# Fitting a nanobody to a helical surface of mixed charge

How do you cover a patch of aromatic and aliphatic side chains when acids and bases are scattered among them? A binder has to shield the greasy parts from water while leaving each charge either solvated or paired. That was the problem posed by a largely helical site on a DUF222 domain-containing protein from Mycobacterium.

Here is the target sequence: MEQLLKRVEKGSQVRGSDDDRVLEELKLHRDATPEGDLRSALAWLCNAQSRITSSPTTAHSREVLLAAYEVKRILATAGGTRR

And here is the starting binder, a 126-residue nanobody: QVQLQESGGGLVQAGGSLRLSCAASGNIDSIDAMGWYRQAPGKERELVASIYTSGYIRYADSVKGRFTISRDNAKNTVYLQMNSLKPEDTAVYYCAALDLDTILRYGLEGLYPNYWGQGTQVTVSS

A model of the two together, with the target as the first chain:
């Protein structure tokens, strides 16, 4: 997951089919995650990544980064909601 | 700088409702999320609800199904509708905001809000 999130953060530039591979990997993680905060954040990240792939704007890039950091926050707190 | 002004706190009986409001002013174009935290005596400040400019919403488990956060973009104001209030909801409620630039500068520590209101007391009597 960490390496995938690094690819998301660096892949804000338009890349065509490479961005599609990142999105498909994110969807696999989302689908394997039980219902809860982590799955909801991964769903947000998938939706944001899909929008930037089809329409790369500054607003879509910000949303991808915000969603990626929300996933990181949840992973770092290991099932807590502190912060 | 961003200024946050809360309103709508008070005293209410258990089972009752309150609506909190928070208006943002100043450099509001930089705000990526706004929301509510609360702090009861002797406890740490905790997230209640937050809303991102994209519309993503986060709730604490203890308030899901009872509280609703919403945003009026034209007024730069967020609202917290609090229903089915319990004595455990008694706390000072703080409006808070964060931006991506703080996240990029401080990493995960930047996800903790860096703009805060003065707080409004909510007291739920049994």
């Amino acid at each position: 997951m960490e390496q995938l999130l690094k690819r998301v953060e660096k892949g804000s530039q338009v890349r065509g089919s490479d961005d599609d591979r990142v999105l498909e990997e994110l969807k696999l993680h989302r689908d394997a995650t039980p219902e809860g905060d982590l799955r909801s954040a991964l769903a947000w990240l998938c939706n944001a990544q899909s929008r930037i792939t089809s329409s790369p704007t500054t607003a879509h890039s910000r949303e991808v980064l915000l969603a990626a950091y929300e996933v990181k926050r949840i992973l770092a707190t290991a099932g807590g909601t502190r912060r | 700088q961003v200024q946050l002004q809360e309103s709508g706190g008070g005293l209410v009986q258990a089972g009752g409702s309150l609506r909190l409001s928070c208006a943002a002013s100043g450099n509001i174009d930089s705000i990526d999320a706004m929301g509510w935290y609360r702090q009861a005596p002797g406890k740490e400040r905790e997230l209640v609800a937050s809303i991102y400019t994209s519309g993503y919403i986060r709730y604490a488990d203890s308030v899901k199904g009872r509280f609703t956060i919403s945003r009026d973009n034209a007024k730069n104001t967020v609202y917290l509708q609090m229903n089915s209030l319990k004595p455990e909801d008694t706390a000072v409620y703080y409006c808070a905001a964060l931006d991506l630039d703080t996240i990029l500068r401080y990493g995960l520590e930047g996800l903790y809000p860096n703009y805060w209101g003065q707080g409004t007391q909510v007291t739920v009597s049994s």

Numbering runs sequentially along each chain, without an antibody scheme. All structures and binding effects here were computed, and would need experiments to confirm them.

In the starting model, the binder's CDR2 lay across target W44 and E70, CDR3 followed the target helix from R62 to R73, and CDR1 reached target R62. Each trial edited the current lead, meaning the best design up to that point.

## Trial 1: S54N and Y56W

Let's begin in CDR2. With S54N and Y56W, the binder was expected to bind less tightly than the starting design. Binder S54 had rested against target E63, and binder Y56 against target A41, W44 and E70. The variant could not be placed reliably. Perhaps the larger side chains crowded this patch, but we cannot blame either alone, and both were dropped.

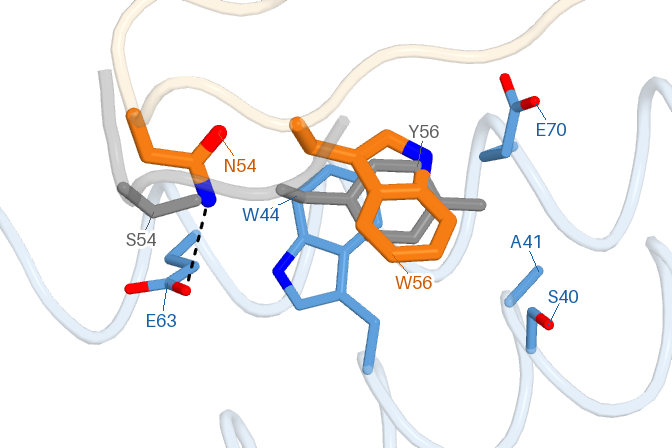
S54N and Y56W near target W44, E63 and E70, with old side chains gray, new ones orange and target residues blue. Throughout, dashed lines are the polar contacts of just the one model drawn; the discussion ignores those that don't recur across predictions.

## Trial 2: L108Y and Y112W

The L108Y and Y112W variant was predicted to hold the target less tightly than the current lead. In CDR3, L108 had leaned on target K72 and R73, while Y112 only grazed target R83. Aromatic rings can lie well along basic side chains, but no dependable pose emerged to show what these did. The lead stayed as it was.

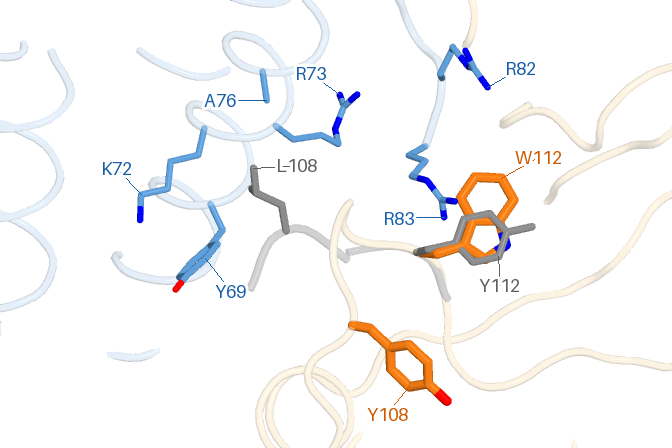
L108Y and Y112W laid onto the earlier design's pose, near target K72, R73 and R83.

## Trial 3: Y56W and R58Y

Together, Y56W and R58Y seemed not to matter for predicted binding. The tryptophan kept target A41 and W44, exchanging E70 for S40. Binder R58, also in CDR2, had formed a salt bridge with target E70 while touching the like-charged target R73; tyrosine settled against target D37 instead.

Elsewhere, binder L47, Y52 and L98 gained packing against target R73, E70 and Y69, respectively. That, with less charge repulsion, may have offset the missing bridge. The pair was not adopted.

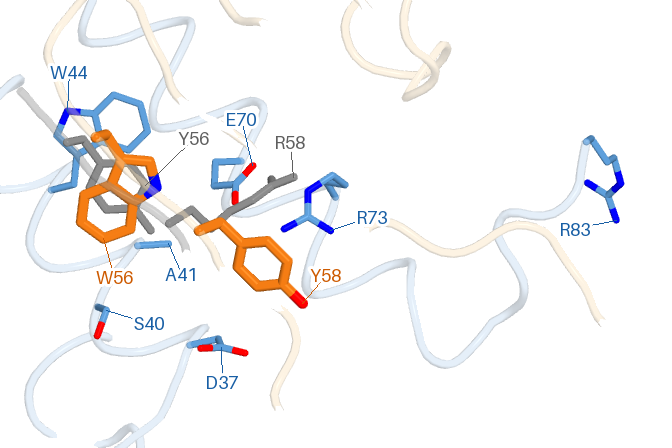
Y56W and R58Y with target D37, W44, E70 and R73.

## Trial 4: E109G

Swapping in E109G left a weaker predicted binder. This CDR3 glutamate had formed a salt bridge with R83, in a target loop, and glycine made no lasting contact. Binder S54 gained a hydrogen bond to target E63, and binder L104 met target Y69. Losing the negative charge, or loosening the backbone, plausibly outweighed those gains. The glutamate stayed.

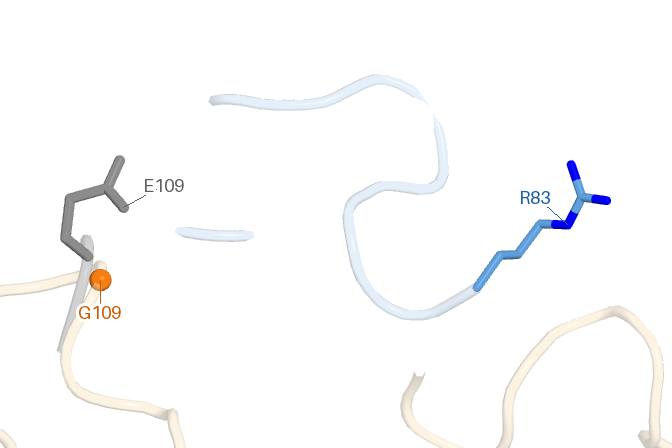
E109G shown with target R83.

## Trial 5: R58Q and D101E

The R58Q and D101E variant was modelled as a far weaker binder than the current lead, and was discarded. Glutamine could not reproduce binder R58's charge pairing with target E70, and the CDR3 edit lengthened an acid that had just brushed target R62. With no trustworthy pose, the share of each edit remained unknown.

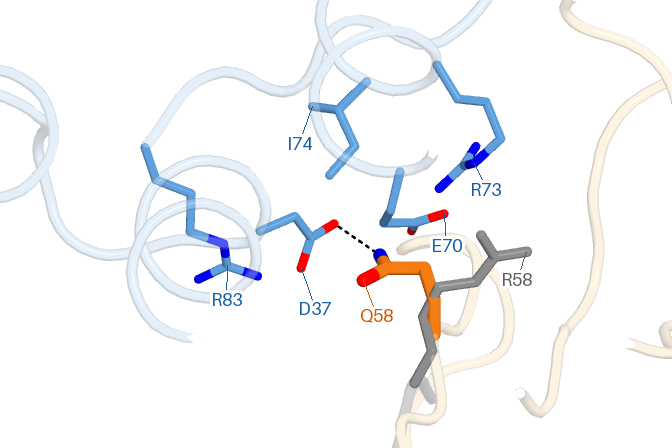
R58Q with target D37, E70 and R73.

## Trial 6: R58K and L104K

For R58K with L104K, the computed effect on binding was unfavorable. Binder K58 lost the bridge to target E70 yet remained near target R73. In CDR3, L104 had lightly touched target Y69, and its replacement sat near target R62. Both lysines therefore faced positive charges, a likely cost despite a couple of new contacts elsewhere. Neither was kept.

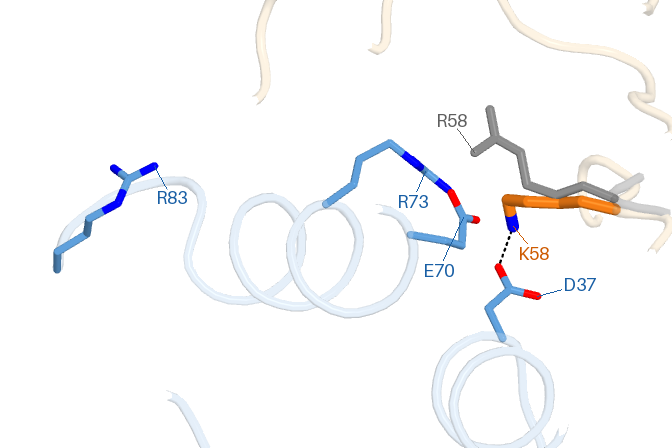
R58K shown with target E70 and R73.

## Trial 7: D32E and D101S

With D32E and D101S, the binder was expected to grip less tightly. In CDR1, D32 had paired with target R62 and rested on target L66, while binder D101 skimmed the same arginine. Lengthening one acid and removing the other may have disturbed that arrangement, though the variant's placement was too uncertain to tell. The lead was unchanged.

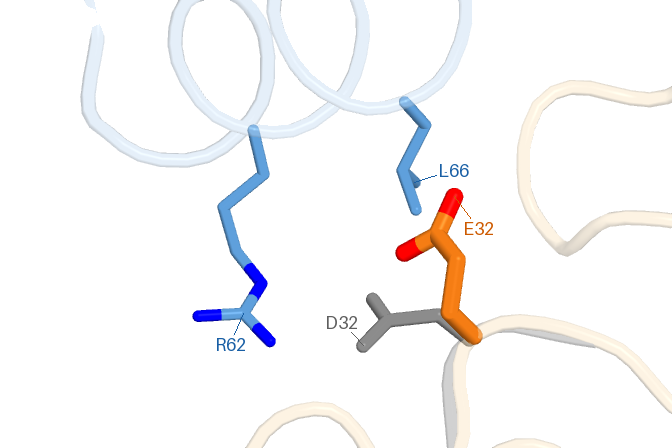
D32E laid onto the earlier design's pose, beside target R62 and L66.

## Trial 8: Y56T and R58G

The Y56T and R58G variant was predicted to bind much less tightly than the current lead. These edits removed both the ring covering target A41, W44 and E70 and the charge paired with that glutamate. No convincing pose remained, probably because CDR2 had so little left to offer. The variant was set aside.

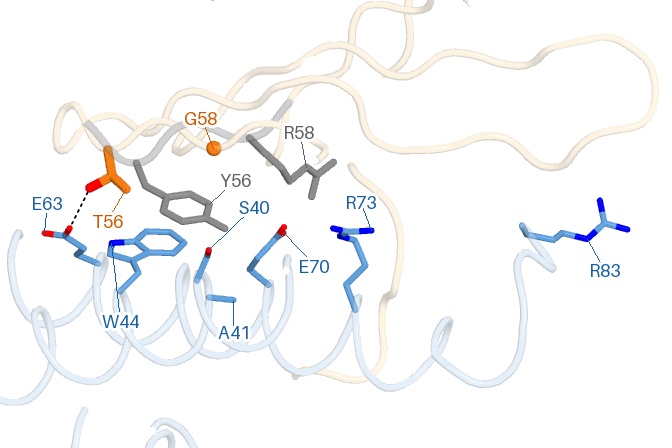
Y56T and R58G with target A41, W44, E70 and R73.

## Trial 9: S30V and I103V

The pair S30V and I103V seemed to hurt predicted binding. In CDR1, position 30 made only glancing contact with target R62, before and after. In CDR3, valine still met target Y69, with one carbon fewer. Binder L100 lost its contact with target L65, while binder Y56 gained a hydrogen bond to target E70. These small shifts did not clearly explain the result, and neither edit went forward.

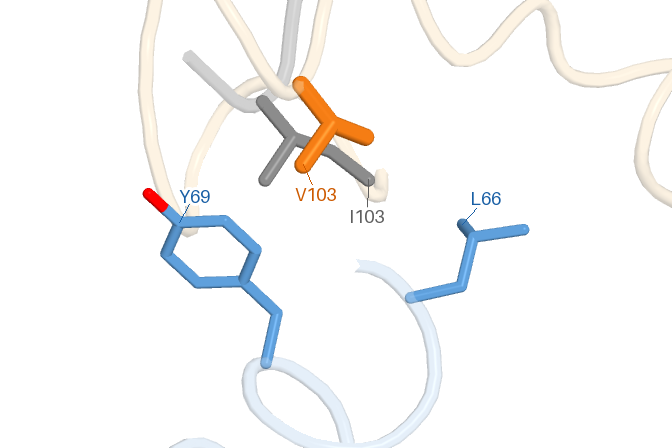
I103V beside target L66 and Y69.

## Trial 10: Y52K

Swapping in Y52K produced a much weaker binder in the prediction. Here we can assign the effect to a single edit. This CDR2 tyrosine had nestled against target W44 and L66, and the lysine variant found no reliable placement. A flexible, charged chain was presumably a poor substitute for a broad ring on that nonpolar surface. The tyrosine stayed.

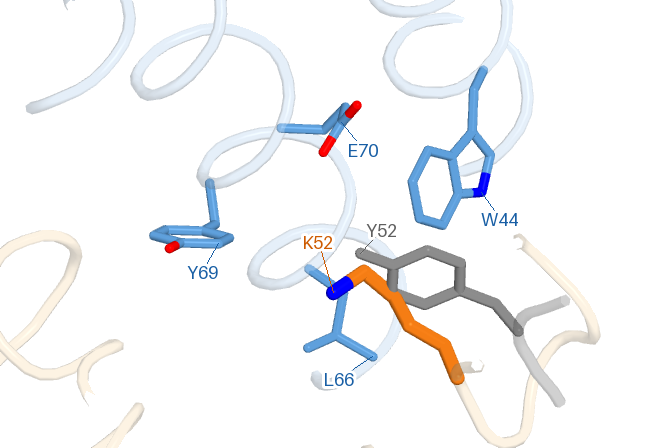
Y52K with target W44, L66, Y69 and E70.

## Trial 11: L100P

The L100P variant was computed to be a far weaker binder than the current lead. This CDR3 leucine had spanned target R62, L65 and L66. Proline has less reach and constrains the backbone, so it may have spoiled both packing and loop shape, although there was no credible pose to inspect. The starting design remained the lead.

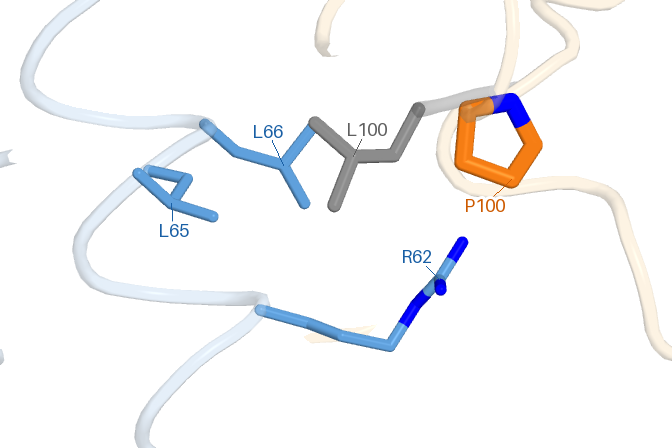
L100P laid onto the earlier design's pose, near target R62, L65 and L66.

## Trial 12: Y106L and Y112E

For Y106L with Y112E, both in CDR3, the predicted effect on binding was favorable. Binder position 106 had no persistent target contact either way. Position 112 went from grazing target R83 to making a backbone hydrogen bond with target Y69.

Other contacts shifted too. Binder Y37 gained a hydrogen bond to target R73, binder Y56 gained one to the backbone of target A41, and binder Y52 met target E70. Binder S54 and L108 let go of target E63 and K72, respectively. The benefit may have come from this broader resettling, and neither edit can claim it alone. Both entered the lead.

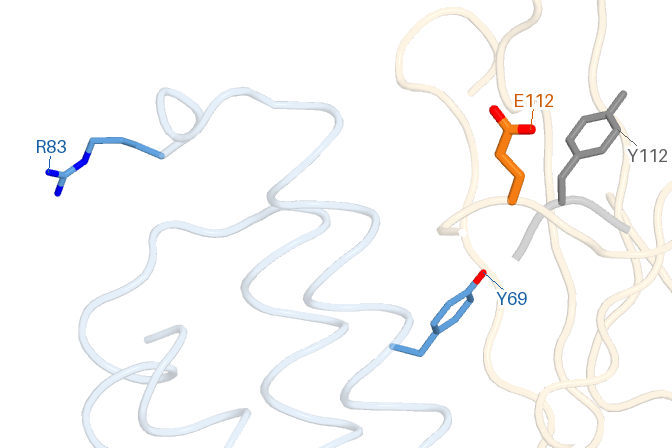
Y112E with target Y69 and R83.

## Trial 13: E109D

With E109D, the binder was expected to bind more tightly still. In the current lead, binder E109 no longer held target R83, and the shorter aspartate had no regular partner either. Elsewhere, binder D99 lost a salt bridge to target R62, so the contacts did not explain the gain. Unlike the earlier glycine, this edit preserved the negative charge. It was carried forward.

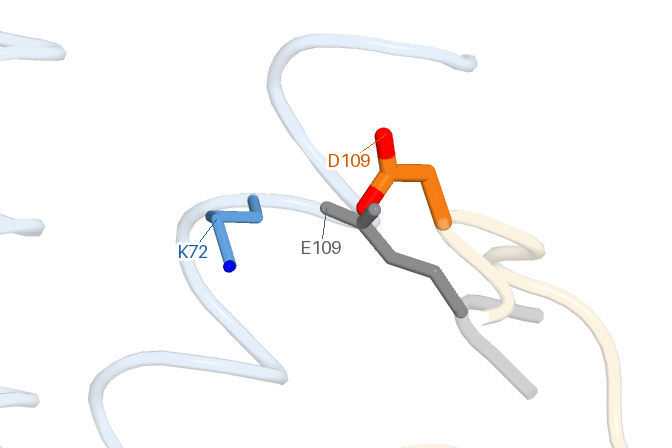
E109D shown with target K72.

## Trial 14: R58K and D101S

The R58K and D101S variant was predicted to bind far less tightly than the current lead. By now, binder R58 touched target D37 and I74 as well as bridging to E70, and binder D101 formed a salt bridge with target R62. Serine removed one charge, and lysine lacked arginine's flat, branched tip. Both bridges may have failed, but the pose was unresolved. The edits were rejected.

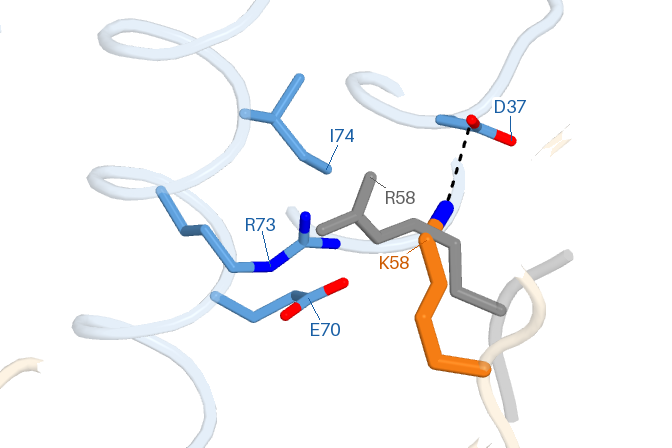
R58K with target D37, E70, R73 and I74.

## Trial 15: L100V and E112R

Combining L100V and E112R seemed to hurt predicted binding badly. Binder L100 had covered target L65, L66 and Y69; valine reached only target R62 and L66. Binder position 112 lost its light touch on target Y69. Although some contacts formed elsewhere, binder Y52 parted from target E70, and binder Y56 lost its hydrogen bond to target A41. Shorter reach and a charge reversal near a basic surface could both have contributed. The lead held.

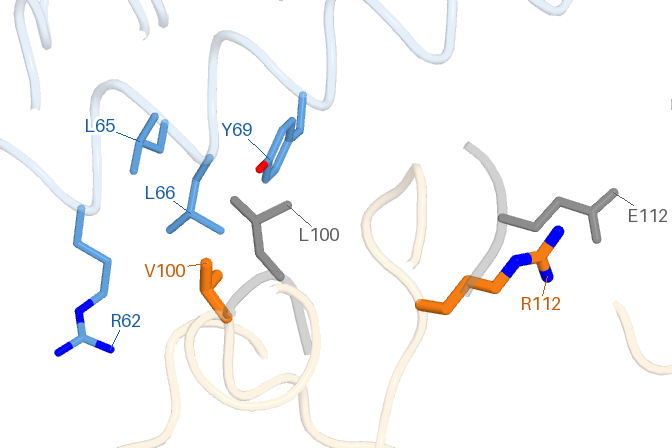
L100V and E112R with target R62, L65, L66 and Y69.

## Trial 16: L111V and P113F

Swapping in L111V and P113F gave a stronger predicted binder. Within CDR3, valine preserved the leucine's contacts with target K72 and R73, while phenylalanine lay against target R73, which proline had scarcely reached. Binder Y56 also gained a hydrogen bond to target S40. An aromatic face against arginine is an appealing explanation, but the edits were never separated. Both joined the lead.

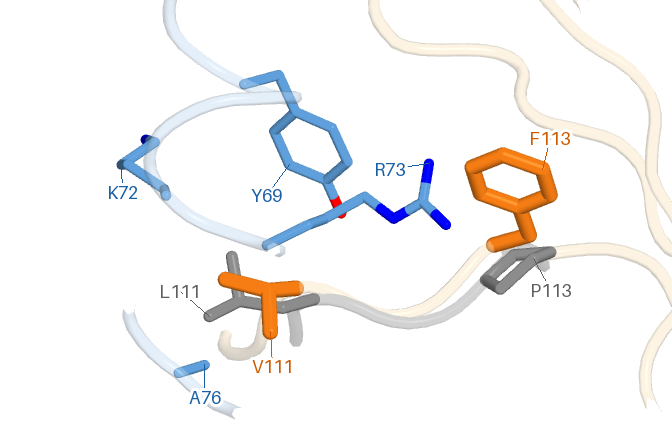
L111V and P113F with target Y69, K72, R73 and A76.

## Trial 17: R105G

The R105G variant was about level with the current lead in predicted binding. Neither residue at this CDR3 position engaged the target consistently, which may explain the tolerance. Target R73 exchanged a hydrogen bond with binder Y52 for one with binder S50. The edit was not retained.

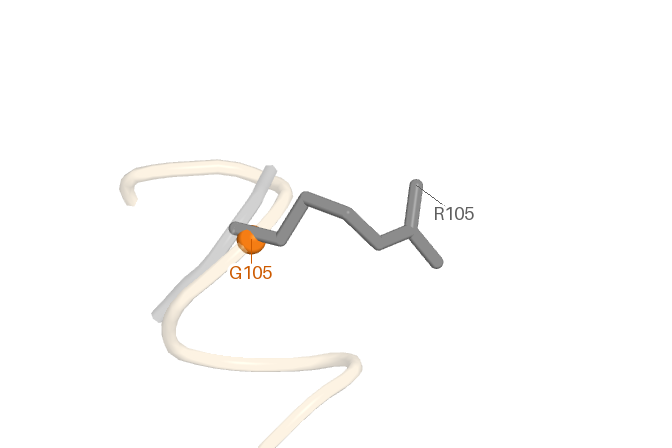
R105G, with no target residue close enough to draw.

## What this target wants from a binder

The best design overall came from trial 16 and carried Y106L, E109D, L111V, Y112E and P113F. It was predicted to bind far better than the start, with moderate confidence in the modelled interface.

Here is its sequence: QVQLQESGGGLVQAGGSLRLSCAASGNIDSIDAMGWYRQAPGKERELVASIYTSGYIRYADSVKGRFTISRDNAKNTVYLQMNSLKPEDTAVYYCAALDLDTILRLGLDGVEFNYWGQGTQVTVSS

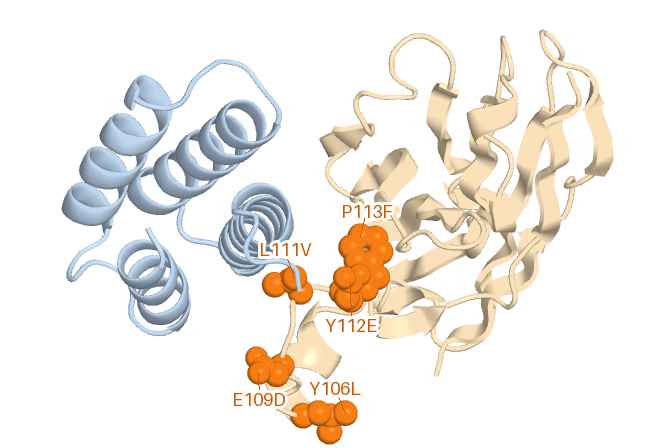
The final complex, with the target pale blue, the binder pale orange and side chains that differ from the start as orange spheres.

So what should you take away? At the center, the predictions favored broad nonpolar coverage: aromatic rings at binder positions 52 and 56 around target W44, and leucine at binder position 100 across target L65, L66 and Y69. Around that center, they favored matched charges, with binder D32 and D101 at target R62 and binder R58 at target E70. That binder arginine was replaced without predicted cost only by tyrosine, alongside Y56W.

All the retained edits lay in CDR3. There, the predictions favored aspartate at 109 and, as parts of paired edits, glutamate at 112 by target Y69, valine at 111 against target K72 and R73, and phenylalanine at 113 on target R73.

They argued against lysine at binder position 52, proline at 100 and glycine at 109. More tentatively, because those edits came in pairs, they discouraged shrinking the main packing side chains or adding positive charge near the target's basic residues.